Scientist: The binder covers a patch of thiamine pyrophosphokinase from Sphingobacterium where strands, helices and loops meet. The chain shown may be only one domain of the enzyme.
Target: MSSHHIVRENQEPALFIVDPHNISSENLGQLLEWSPTVITLAQNYEVLSSWGIKVDVLLVKGAIEFEIEEHLSVISYPESFYSVLFDYLTSKRNFTVNFVVDQFEKVNLLPYLPTFTINLISNGFKYVLLKQYEKWLPAGLILHIPDERHLQNHFTNVNLLDDNKLEVRTDGFVKMEMSNEYVLIGEAL
Starting binder: QNLGAGNQSEEERKNAEEFFKEVKEKVKAGNLPSNKEAKEMLKKYFDSPEIRQDMFRIYRPVFQ

Predicted structure:
């Protein structure tokens, strides 16, 4: 069947909440409607629980001090959660994850970009790190290129706006010229 | 290789175009799909859960 060429299994992207306050309740609700595996840091557990959000995996720095619940997996990490997060995702054979973050450092993601699809949701945008961008988009969609150096990349079918933003000109393909380095590209939510 | 929604295959691009056409026709006719209906429509066009989630997000303003 033509649908069997998909490399990844048919799992919803995992939802990793680093900063629960850096997403609107509406956008968070939309992500949750897909019934993703919900992963978060220990400091967010109480606030997410108070919002009625069921957490599936809790990442805890150092010693585990939480009571173990039937539905909750608790994983300890020494300094940085990236290794244990991606080891967990690999163990579940889920290679797509949505991060809800305020800030991140590209260097922490570089080892994982060849294997994982990582979306970074922050400040009203969904960001990806790509060397190649080619996508069918509706007219009027706002793109954001935070690094001014990459605004000089040639994007088809866009108009340049203020504040490092691009607007899709017509319904159709938007294509970025191939880059030698990962470009951070945001799409308005 | 499917590395996320920023680099659609040729087939995915064609299917995205057809999906946008169907949504725009429904909106023009005053038949706005509910979230559930839109998610069901996406299954016709995309096999990947990640792509369906991404396309739904892009279209959400149109559904409003």
């Amino acid at each position: 069947m033509s649908s069997h060429h998909i490399v990844r299994e048919n799992q919803e992207p995992a939802l990793f909440i680093v900063d629960p306050h850096n997403i609107s309740s509406e956008n968070l609700g939309q992500l949750l409607e897909w019934s993703p595996t919900v992963i978060t840091l220990a400091q967010n557990y109480e606030v997410l629980s108070s919002w009625g959000i069921k957490v599936d995996v809790l990442l805890v720095k150092g010693a585990i001090e939480f009571e173990i619940e039937e539905h909750l997996s608790v994983i300890s990490y020494p300094e940085s959660f990236y290794s244990v997060l991606f080891d967990y995702l690999t163990s579940k054979r889920n290679f797509t994850v949505n991060f809800v973050v305020d800030q991140f450092e590209k260097v922490n993601l570089l080892p994982y970009l060849p294997t994982f699809t990582i979306n970074l949701i922050s400040n009203g945008f969904k960001y990806v790190l790509l060397k190649q961008y080619e996508k069918w988009l509706p007219a009027g969609l706002i793109l954001h290129i935070p690094d001014e150096r990459h605004l000089q990349n040639h994007f088809t079918n866009v108009n340049l706006l203020d504040d490092n933003k691009l607007e899709v000109r017509t319904d159709g393909f938007v294509k970025m010229e191939m880059s030698n380095e990962y470009v951070l590209i945001g799409e308005a939510l | 290789q499917n590395l996320g929604a920023g680099n659609q295959s040729e087939e995915e691009r064609k299917n995205a175009e057809e999906f946008f056409k169907e949504v725009k026709e429904k909106v023009k006719a005053g038949n706005l799909p509910s979230n559930k209906e839109a998610k069901e429509m996406l299954k016709k066009y995309f096999d990947s859960p990640e792509i369906r989630q991404d396309m739904f997000r892009i279209y959400r303003p149109v559904f409003q």
What does that patch offer?

Colleague: It is mixed. On the target, Trp34, Trp136 and Phe173 are aromatic, Pro13 and Pro138 are greasy, and Glu134, Lys126, Lys135 and Glu187 carry charge. The 64-residue binder lays its first loop along Gln132 to Trp136, rests helix 1 on Trp136, and sends helix 3 across Trp34 and the charged residues. Nothing here has been measured: structures and outcomes alike are computed.

Scientist: Trial 1 pairs N7I, in the first loop, with Q53M, in helix 3. Categorise it: affinity-enhancing, affinity-reducing or affinity-neutral?

Colleague: Affinity-reducing, by prediction, so the current lead stays. Asn7 hydrogen-bonds target Gln132; Ile7 shifts to Phe173 and pairs its backbone with Glu134. Met53 still covers Pro13 and Trp34 but loses Gln53's hydrogen bond to Asn98. Nearby, binder Ala5, Gly6 and Gln8 drop backbone bonds, and that loosened loop may be the main cost.

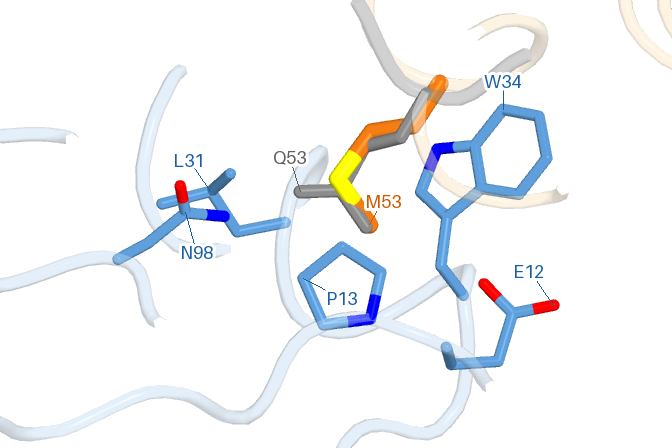
Q53M in close-up, with the old side chain gray, the new one orange, and target residues Pro13, Trp34 and Asn98 among those in blue. In every panel, a dashed line is a polar contact in that particular model; the description keeps to bonds found in a majority of the models.

Scientist: Trial 2 combines A5D in the first loop, E11D in helix 1 and D47H in the loop before helix 3. Claim: this variant is a better binder than the current lead. Agree?

Colleague: Disagree; it is predicted to bind worse, and the lead stays. Ala5 bonds target Lys135 through its backbone, whereas Asp5 only grazes residues such as Leu113, Phe116 and Leu130. Residue 11 has no lasting contact either way, and His47 trades Asp47's contact with Ile6 for a light touch on Asn10. Perhaps the spot at position 5 has little room for a larger side chain.

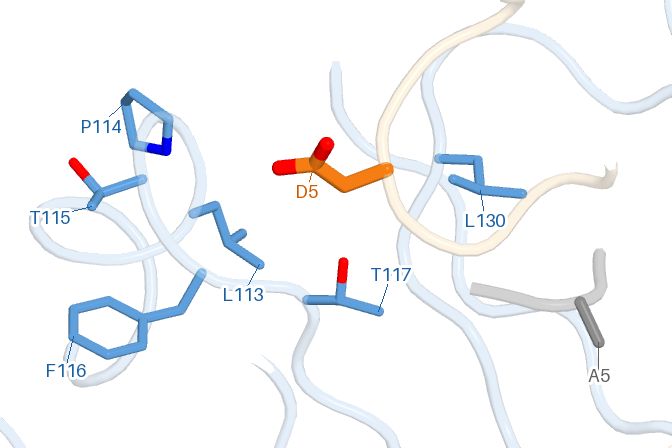
A5D in close-up, the old binder laid onto the new pose, with target residues Leu113, Phe116 and Leu130 among those drawn.

Scientist: Trial 3 has A5P in the loop, A16K in helix 1 and R52H in helix 3. Would it outcompete the current lead for the target?

Colleague: No, plausibly it would lose, and by a wide predicted margin; the lead stays. In the lead, Ala5 bonds Lys135, Ala16 sits against Trp136, and Arg52 skims Trp34. The variant's placement on the target is too uncertain to read new contacts from, so they can't explain the drop.

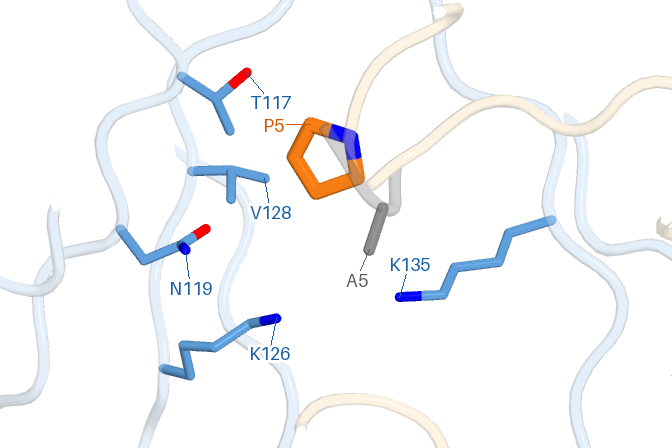
A5P in close-up, with target residues Thr117, Lys126 and Lys135 among those drawn.

Scientist: Trial 4 joins Q1N, at the start of the chain, to A16M in helix 1. Assuming it were built, would it beat the current lead?

Colleague: Probably not; it is predicted to fall short, and the lead stays. Residue 1 makes only a glancing contact, moving from Pro114 to Gln132. Met16 keeps Ala16's contact with Trp136, but binder Gln8 loses its bonds to Glu134 and Trp136. The longer side chain may crowd that neighbourhood.

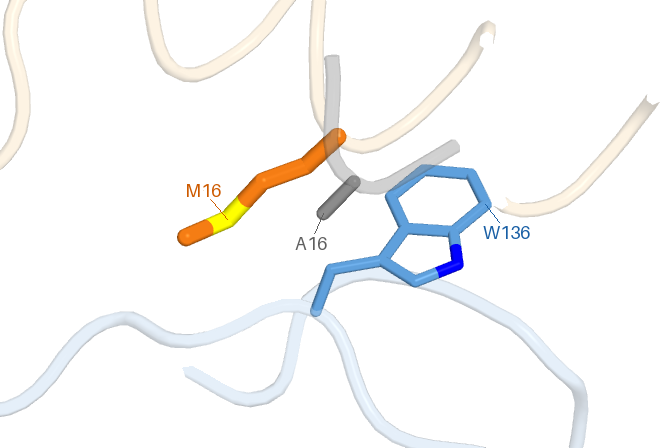
A16M in close-up against target Trp136.

Scientist: Trial 5 changes two first-loop glycines, G4E and G6D. Which direction does binding move?

Colleague: Downward, steeply, in the predictions; the lead stays. Gly4 merely brushes Thr117, but Gly6 pairs backbone to backbone with Glu134. Neither replacement holds a lasting contact, and binder Ala5 and Asn7 lose theirs as well. One likely problem is that Asp6 brings negative charge towards the target's own negative Glu134.

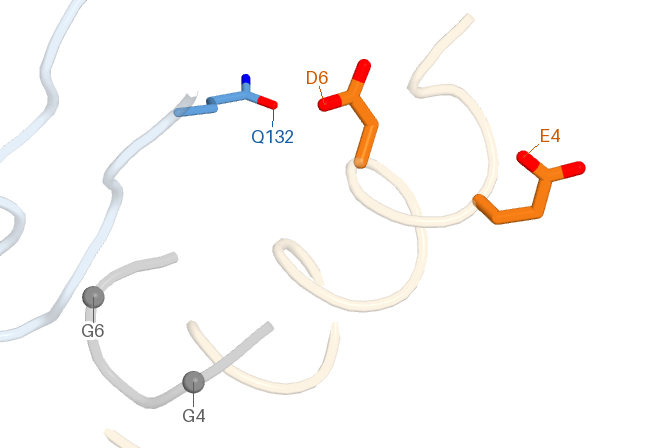
G6D and G4E in close-up, the old binder laid onto the new pose, with target Gln132 drawn.

Scientist: Trial 6 takes N7Y in the loop and D54E in helix 3. Suppose they were introduced: what would happen to binding?

Colleague: It would probably weaken, so the lead stays. Tyr7 leaves Gln132 and leans on Glu134. Glu54 keeps Asp54's salt bridges with Lys126 and Lys135, and also its uneasy closeness to Glu187. Binder Gln53 swaps its bond to Asn98 for one to Glu12. These contacts don't settle which mutation costs more.

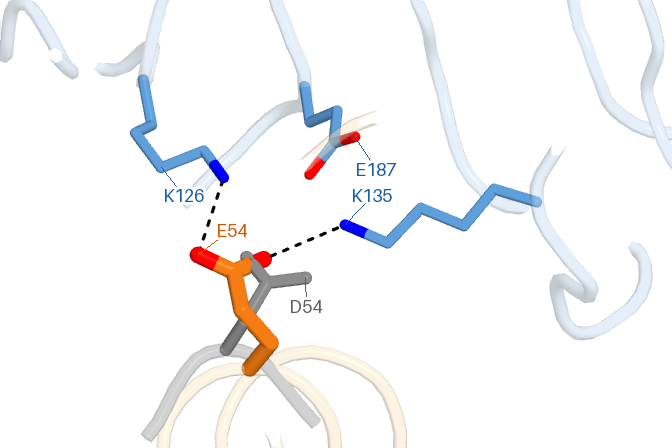
D54E in close-up, with target residues Lys126, Lys135 and Glu187.

Scientist: Trial 7 is Q8Y in the first loop with N35S in helix 2. Affinity-enhancing, affinity-reducing or affinity-neutral?

Colleague: Affinity-reducing, as predicted; the lead stays. Gln8 pairs its backbone with Glu134, bonds the backbone of Trp136 through its side chain, and lies on Lys135. Tyr8 keeps Lys135 and adds Phe173 but loses both bonds. Ser35 gives up only Asn35's light touch on Gln30 and Glu33. The likely reading is that the added aromatic contact doesn't repay the lost polar ones.

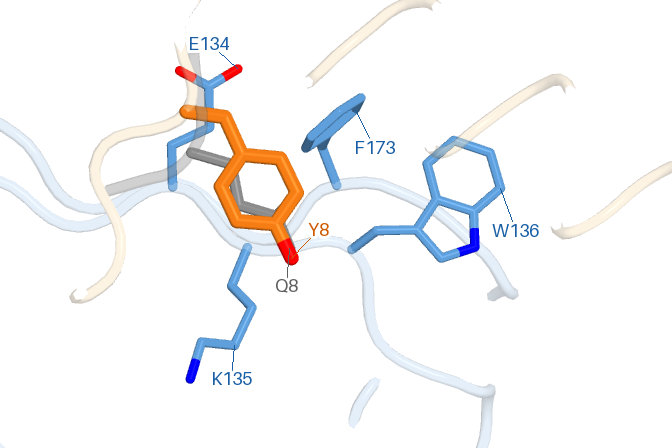
Q8Y in close-up, with target residues Glu134, Lys135, Trp136 and Phe173.

Scientist: Trial 8 brings A5I in the loop, A16S in helix 1 and Q53A in helix 3. Claim: it binds better than the current lead. Agree or disagree?

Colleague: Disagree; the prediction is much worse binding, and the lead stays. Ile5 loses the backbone bond to Lys135 and only skims its surroundings. Ser16 still meets Trp136. Ala53 keeps Trp34 but gives up Pro13 and the bond to Asn98, probably because it is too short to reach them. The three changes can't be separated.

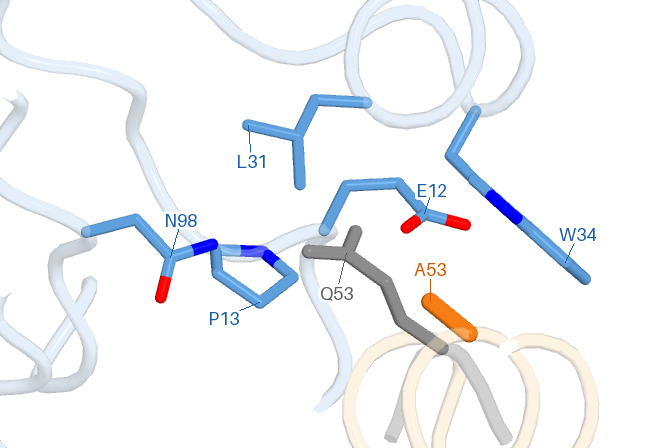
Q53A in close-up, with target residues Pro13, Trp34 and Asn98 among those drawn.

Scientist: Trial 9 has R13D and E17I in helix 1, plus R60F in helix 3. Would it outcompete the current lead?

Colleague: No, plausibly it would lose badly; the lead stays. Arg13 forms a salt bridge with Glu134 and touches Phe173. Asp13 still reaches Phe173 but sets negative against negative at Glu134, a likely penalty. Ile17 keeps Trp136 and gains Phe173, while Phe60 loses Arg60's hydrogen bond to Asn27.

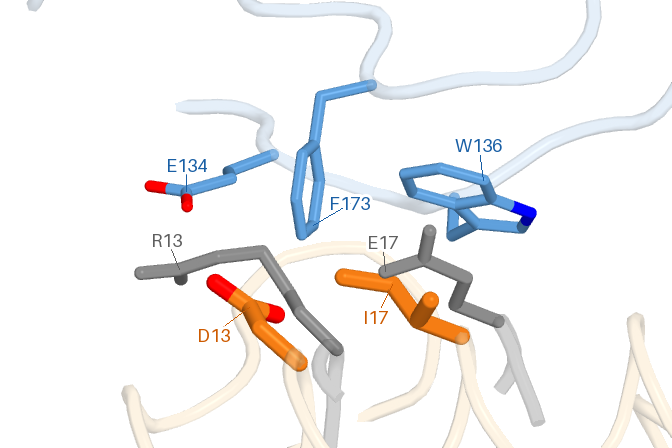
R13D and E17I in close-up, with target residues Glu134, Trp136 and Phe173.

Scientist: Trial 10 trims two side chains, R13A in helix 1 and I58A in helix 3. If built, would it beat the current lead?

Colleague: Probably not; it is predicted to fall short, and the lead stays. Ala13 keeps Phe173 but loses Glu134 and the salt bridge. Ala58 has only a faint hold on Pro138, where Ile58 sits firmly. Smaller side chains probably cover too little here, even though binder Asn7 picks up new bonds to the backbone of Gln132 and Glu134.

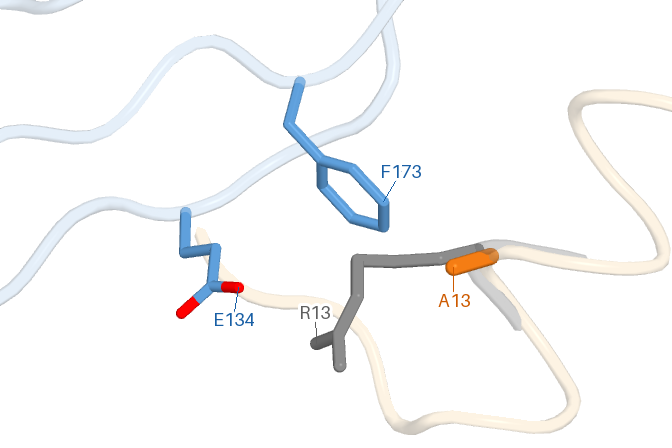
R13A in close-up, with target residues Glu134 and Phe173.

Scientist: Trial 11 combines S9T in the loop, R13M in helix 1 and Q53M in helix 3. Which direction does binding move?

Colleague: Nowhere; it is predicted to stay flat, and the lead is kept. Thr9 adds just a brush with Arg8. Met13 loses the salt bridge yet still covers Glu134 and Phe173. Met53 loses the bond to Asn98 but holds Pro13 and Trp34 and adds Leu31. Methionine's greasy contacts may offset the lost polar ones.

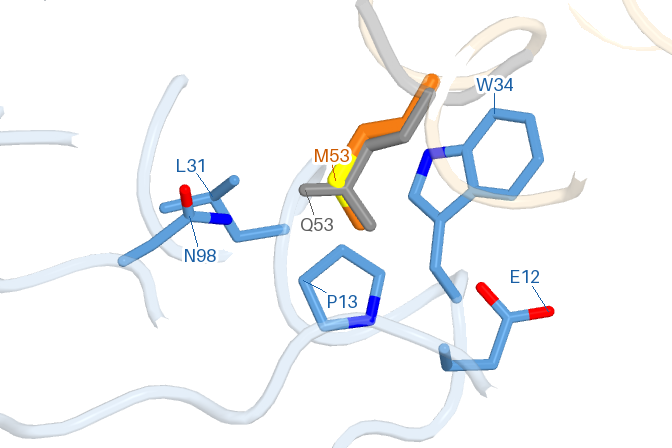
Q53M in close-up, with target residues Pro13, Leu31, Trp34 and Asn98 among those drawn.

Scientist: Trial 12 works where helix 3 begins: S48L, just before it, and P49S, in its first turn. What would happen to binding?

Colleague: It would probably weaken a great deal, so the lead stays. Ser48 has no lasting target contact, while Pro49 covers Asn10, Gln11 and Glu12. The variant's pose is too unsure to show what replaces that. Serine is smaller and more polar than proline, so lost cover is possible but unproven.

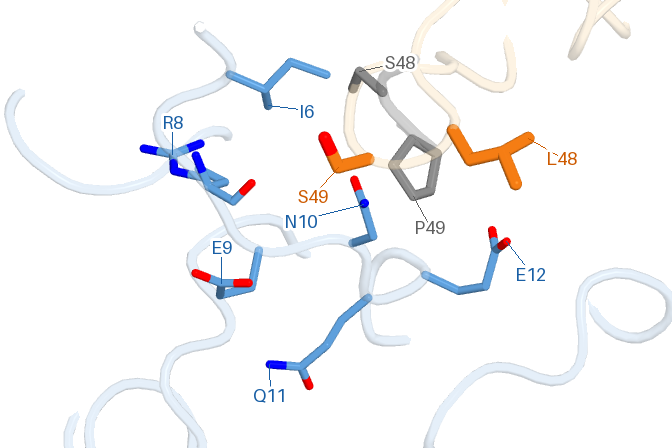
P49S and S48L in close-up, the variant laid onto the earlier design's pose, with target residues Asn10, Gln11 and Glu12 among those drawn.

Scientist: Trial 13 returns to that position with P49I and adds P61A, late in helix 3. How do you categorise it?

Colleague: Affinity-enhancing, by a large predicted margin. It becomes the current lead, so Ile49 and Ala61 carry forward. Ile49 keeps Asn10, Gln11 and Glu12, adds Trp34, and gains a backbone bond to Asn10. Ala61 lightly meets Leu141, Ala188 and Leu189, where Pro61 has no steady contact. Greasy isoleucine plausibly suits Trp34, though the pair isn't separated.

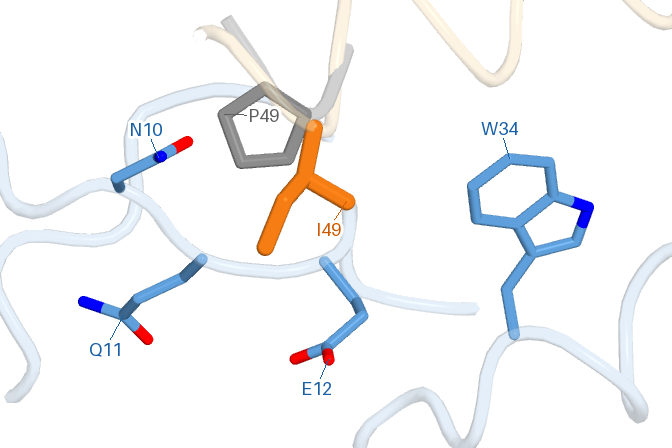
P49I in close-up, with target residues Asn10, Gln11, Glu12 and Trp34.

Scientist: On that lead, trial 14 places Q1N at the chain start, with E50L and F63Y in helix 3. Claim: it is the better binder. Agree?

Colleague: Disagree; it is predicted to be about equal, and the lead stays. Asn1 just skims Gln132. Leu50 keeps Thr96 but loses Glu50's hydrogen bond to it and the contact with Pro13. Tyr63 lets go of Pro138, which Phe63 touches. The contacts show mostly losses, so they don't explain the even result.

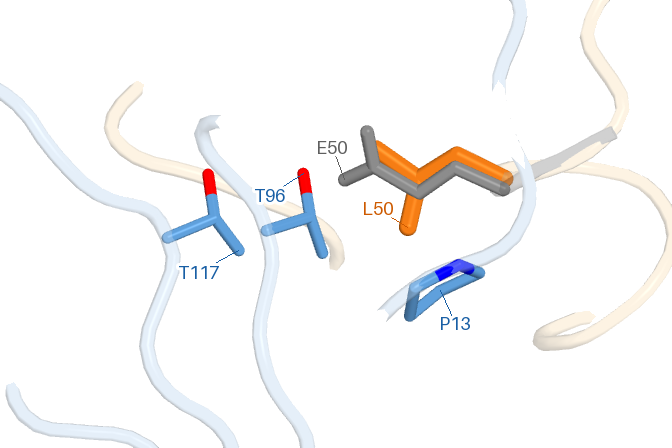
E50L in close-up, with target residues Pro13, Thr96 and Thr117.

Scientist: Trial 15 has Q8R in the first loop, E17D in helix 1 and E50M in helix 3. Would it outcompete the current lead?

Colleague: No, plausibly it would lose heavily; the lead stays. Arg8 drops Gln8's bonds to Glu134 and Trp136 and only grazes Lys135, where two positive charges probably repel. Asp17 exchanges Glu17's contact with Trp136 for a hydrogen bond to it. Met50, like Leu50, keeps Thr96 without the bond or Pro13.

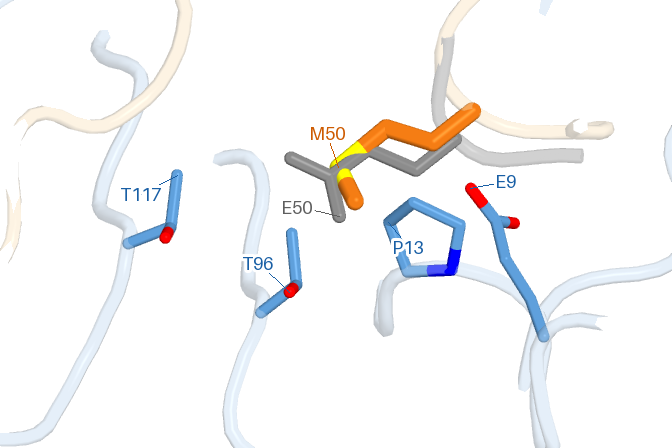
E50M in close-up, with target residues Pro13, Thr96 and Thr117 among those drawn.

Scientist: Trial 16 combines Q1N and N7I in the first loop with R13M in helix 1. Assuming it were built, would it beat the current lead?

Colleague: Most likely, yes, on the predictions; it becomes the current lead, and all three mutations carry forward. Asn1 now bonds Thr117 and the backbone of Pro114, and binder Asn2 pairs its backbone with Leu113 and Phe116. Ile7 trades hydrogen bonds for contact with Gln132, Tyr133 and Glu134. Met13 gives up the salt bridge but adds Trp136 to Phe173, a pairing of greasy and aromatic groups that may help. No single mutation can take the credit.

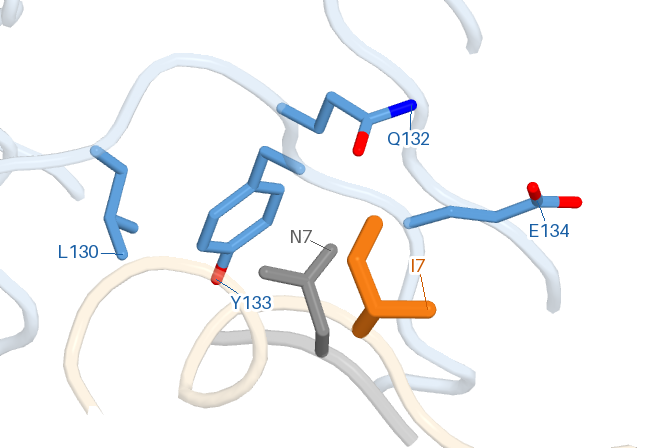
N7I in close-up, with target residues Gln132, Tyr133 and Glu134 among those drawn.

Scientist: Trial 17 tests N1Q at the chain start, E17A in helix 1 and A61T in helix 3. Which direction does binding move?

Colleague: Downward, in the predictions, so the lead stays. Gln1 loses Asn1's bonds and only brushes Pro114 and Tyr182, while binder Asn2 loses its backbone pairing with Leu113 and Phe116. Ala17 still meets Trp136, and Thr61 even gains contacts, including a bond to the backbone of Ala188. The weakened chain start is the likelier cost.

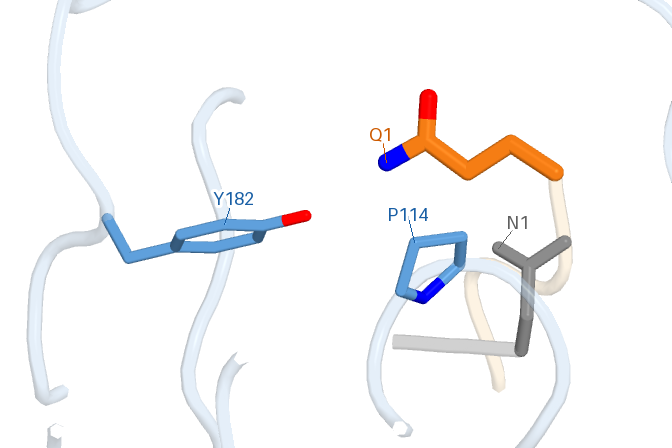
N1Q in close-up, the old binder laid onto the new pose, with target residues Pro114 and Tyr182.

Scientist: So which design is best overall?

Colleague: The one from trial 16, predicted to be far better than the start. It carries Q1N, N7I, R13M, P49I and P61A.
Final binder: NNLGAGIQSEEEMKNAEEFFKEVKEKVKAGNLPSNKEAKEMLKKYFDSIEIRQDMFRIYRAVFQ

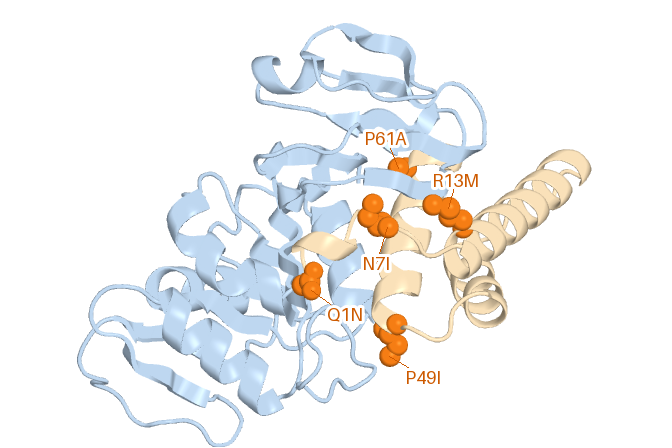
The whole final complex, target pale blue and binder pale orange, with the side chains that differ from the start as orange spheres.

Scientist: What does this target want from a binder?

Colleague: Every trial mixes mutations, so these are leanings in the predictions, not rules.

In the first loop, they favor keeping Ala5 and Gly6 small and Gln8 polar, since each replacement there comes with a loss. Position 7 depends on its surroundings: isoleucine appears in both a weaker and a stronger variant. Asn1 seems useful only when it actually engages Pro114 and Thr117.

On helix 1, facing Trp136 and Phe173, small Ala16 is the safest choice. Position 13 accepts arginine or methionine; avoid a negative charge beside Glu134. Glu17 is best left alone, as every variant changing it does worse.

On helix 3, position 49 favors a greasy isoleucine against Trp34 and Asn10, and serine looks risky. Position 53 wants enough length to reach Pro13 and Trp34: glutamine serves, methionine is mixed, and alanine looks short. Asp54 and Arg57 keep opposite charges facing Lys126, Lys135 and Glu187, and Ile58 covers Pro138.

Above all, the predictions favor greasy cover over the aromatics, matched charges, and an undisturbed first loop.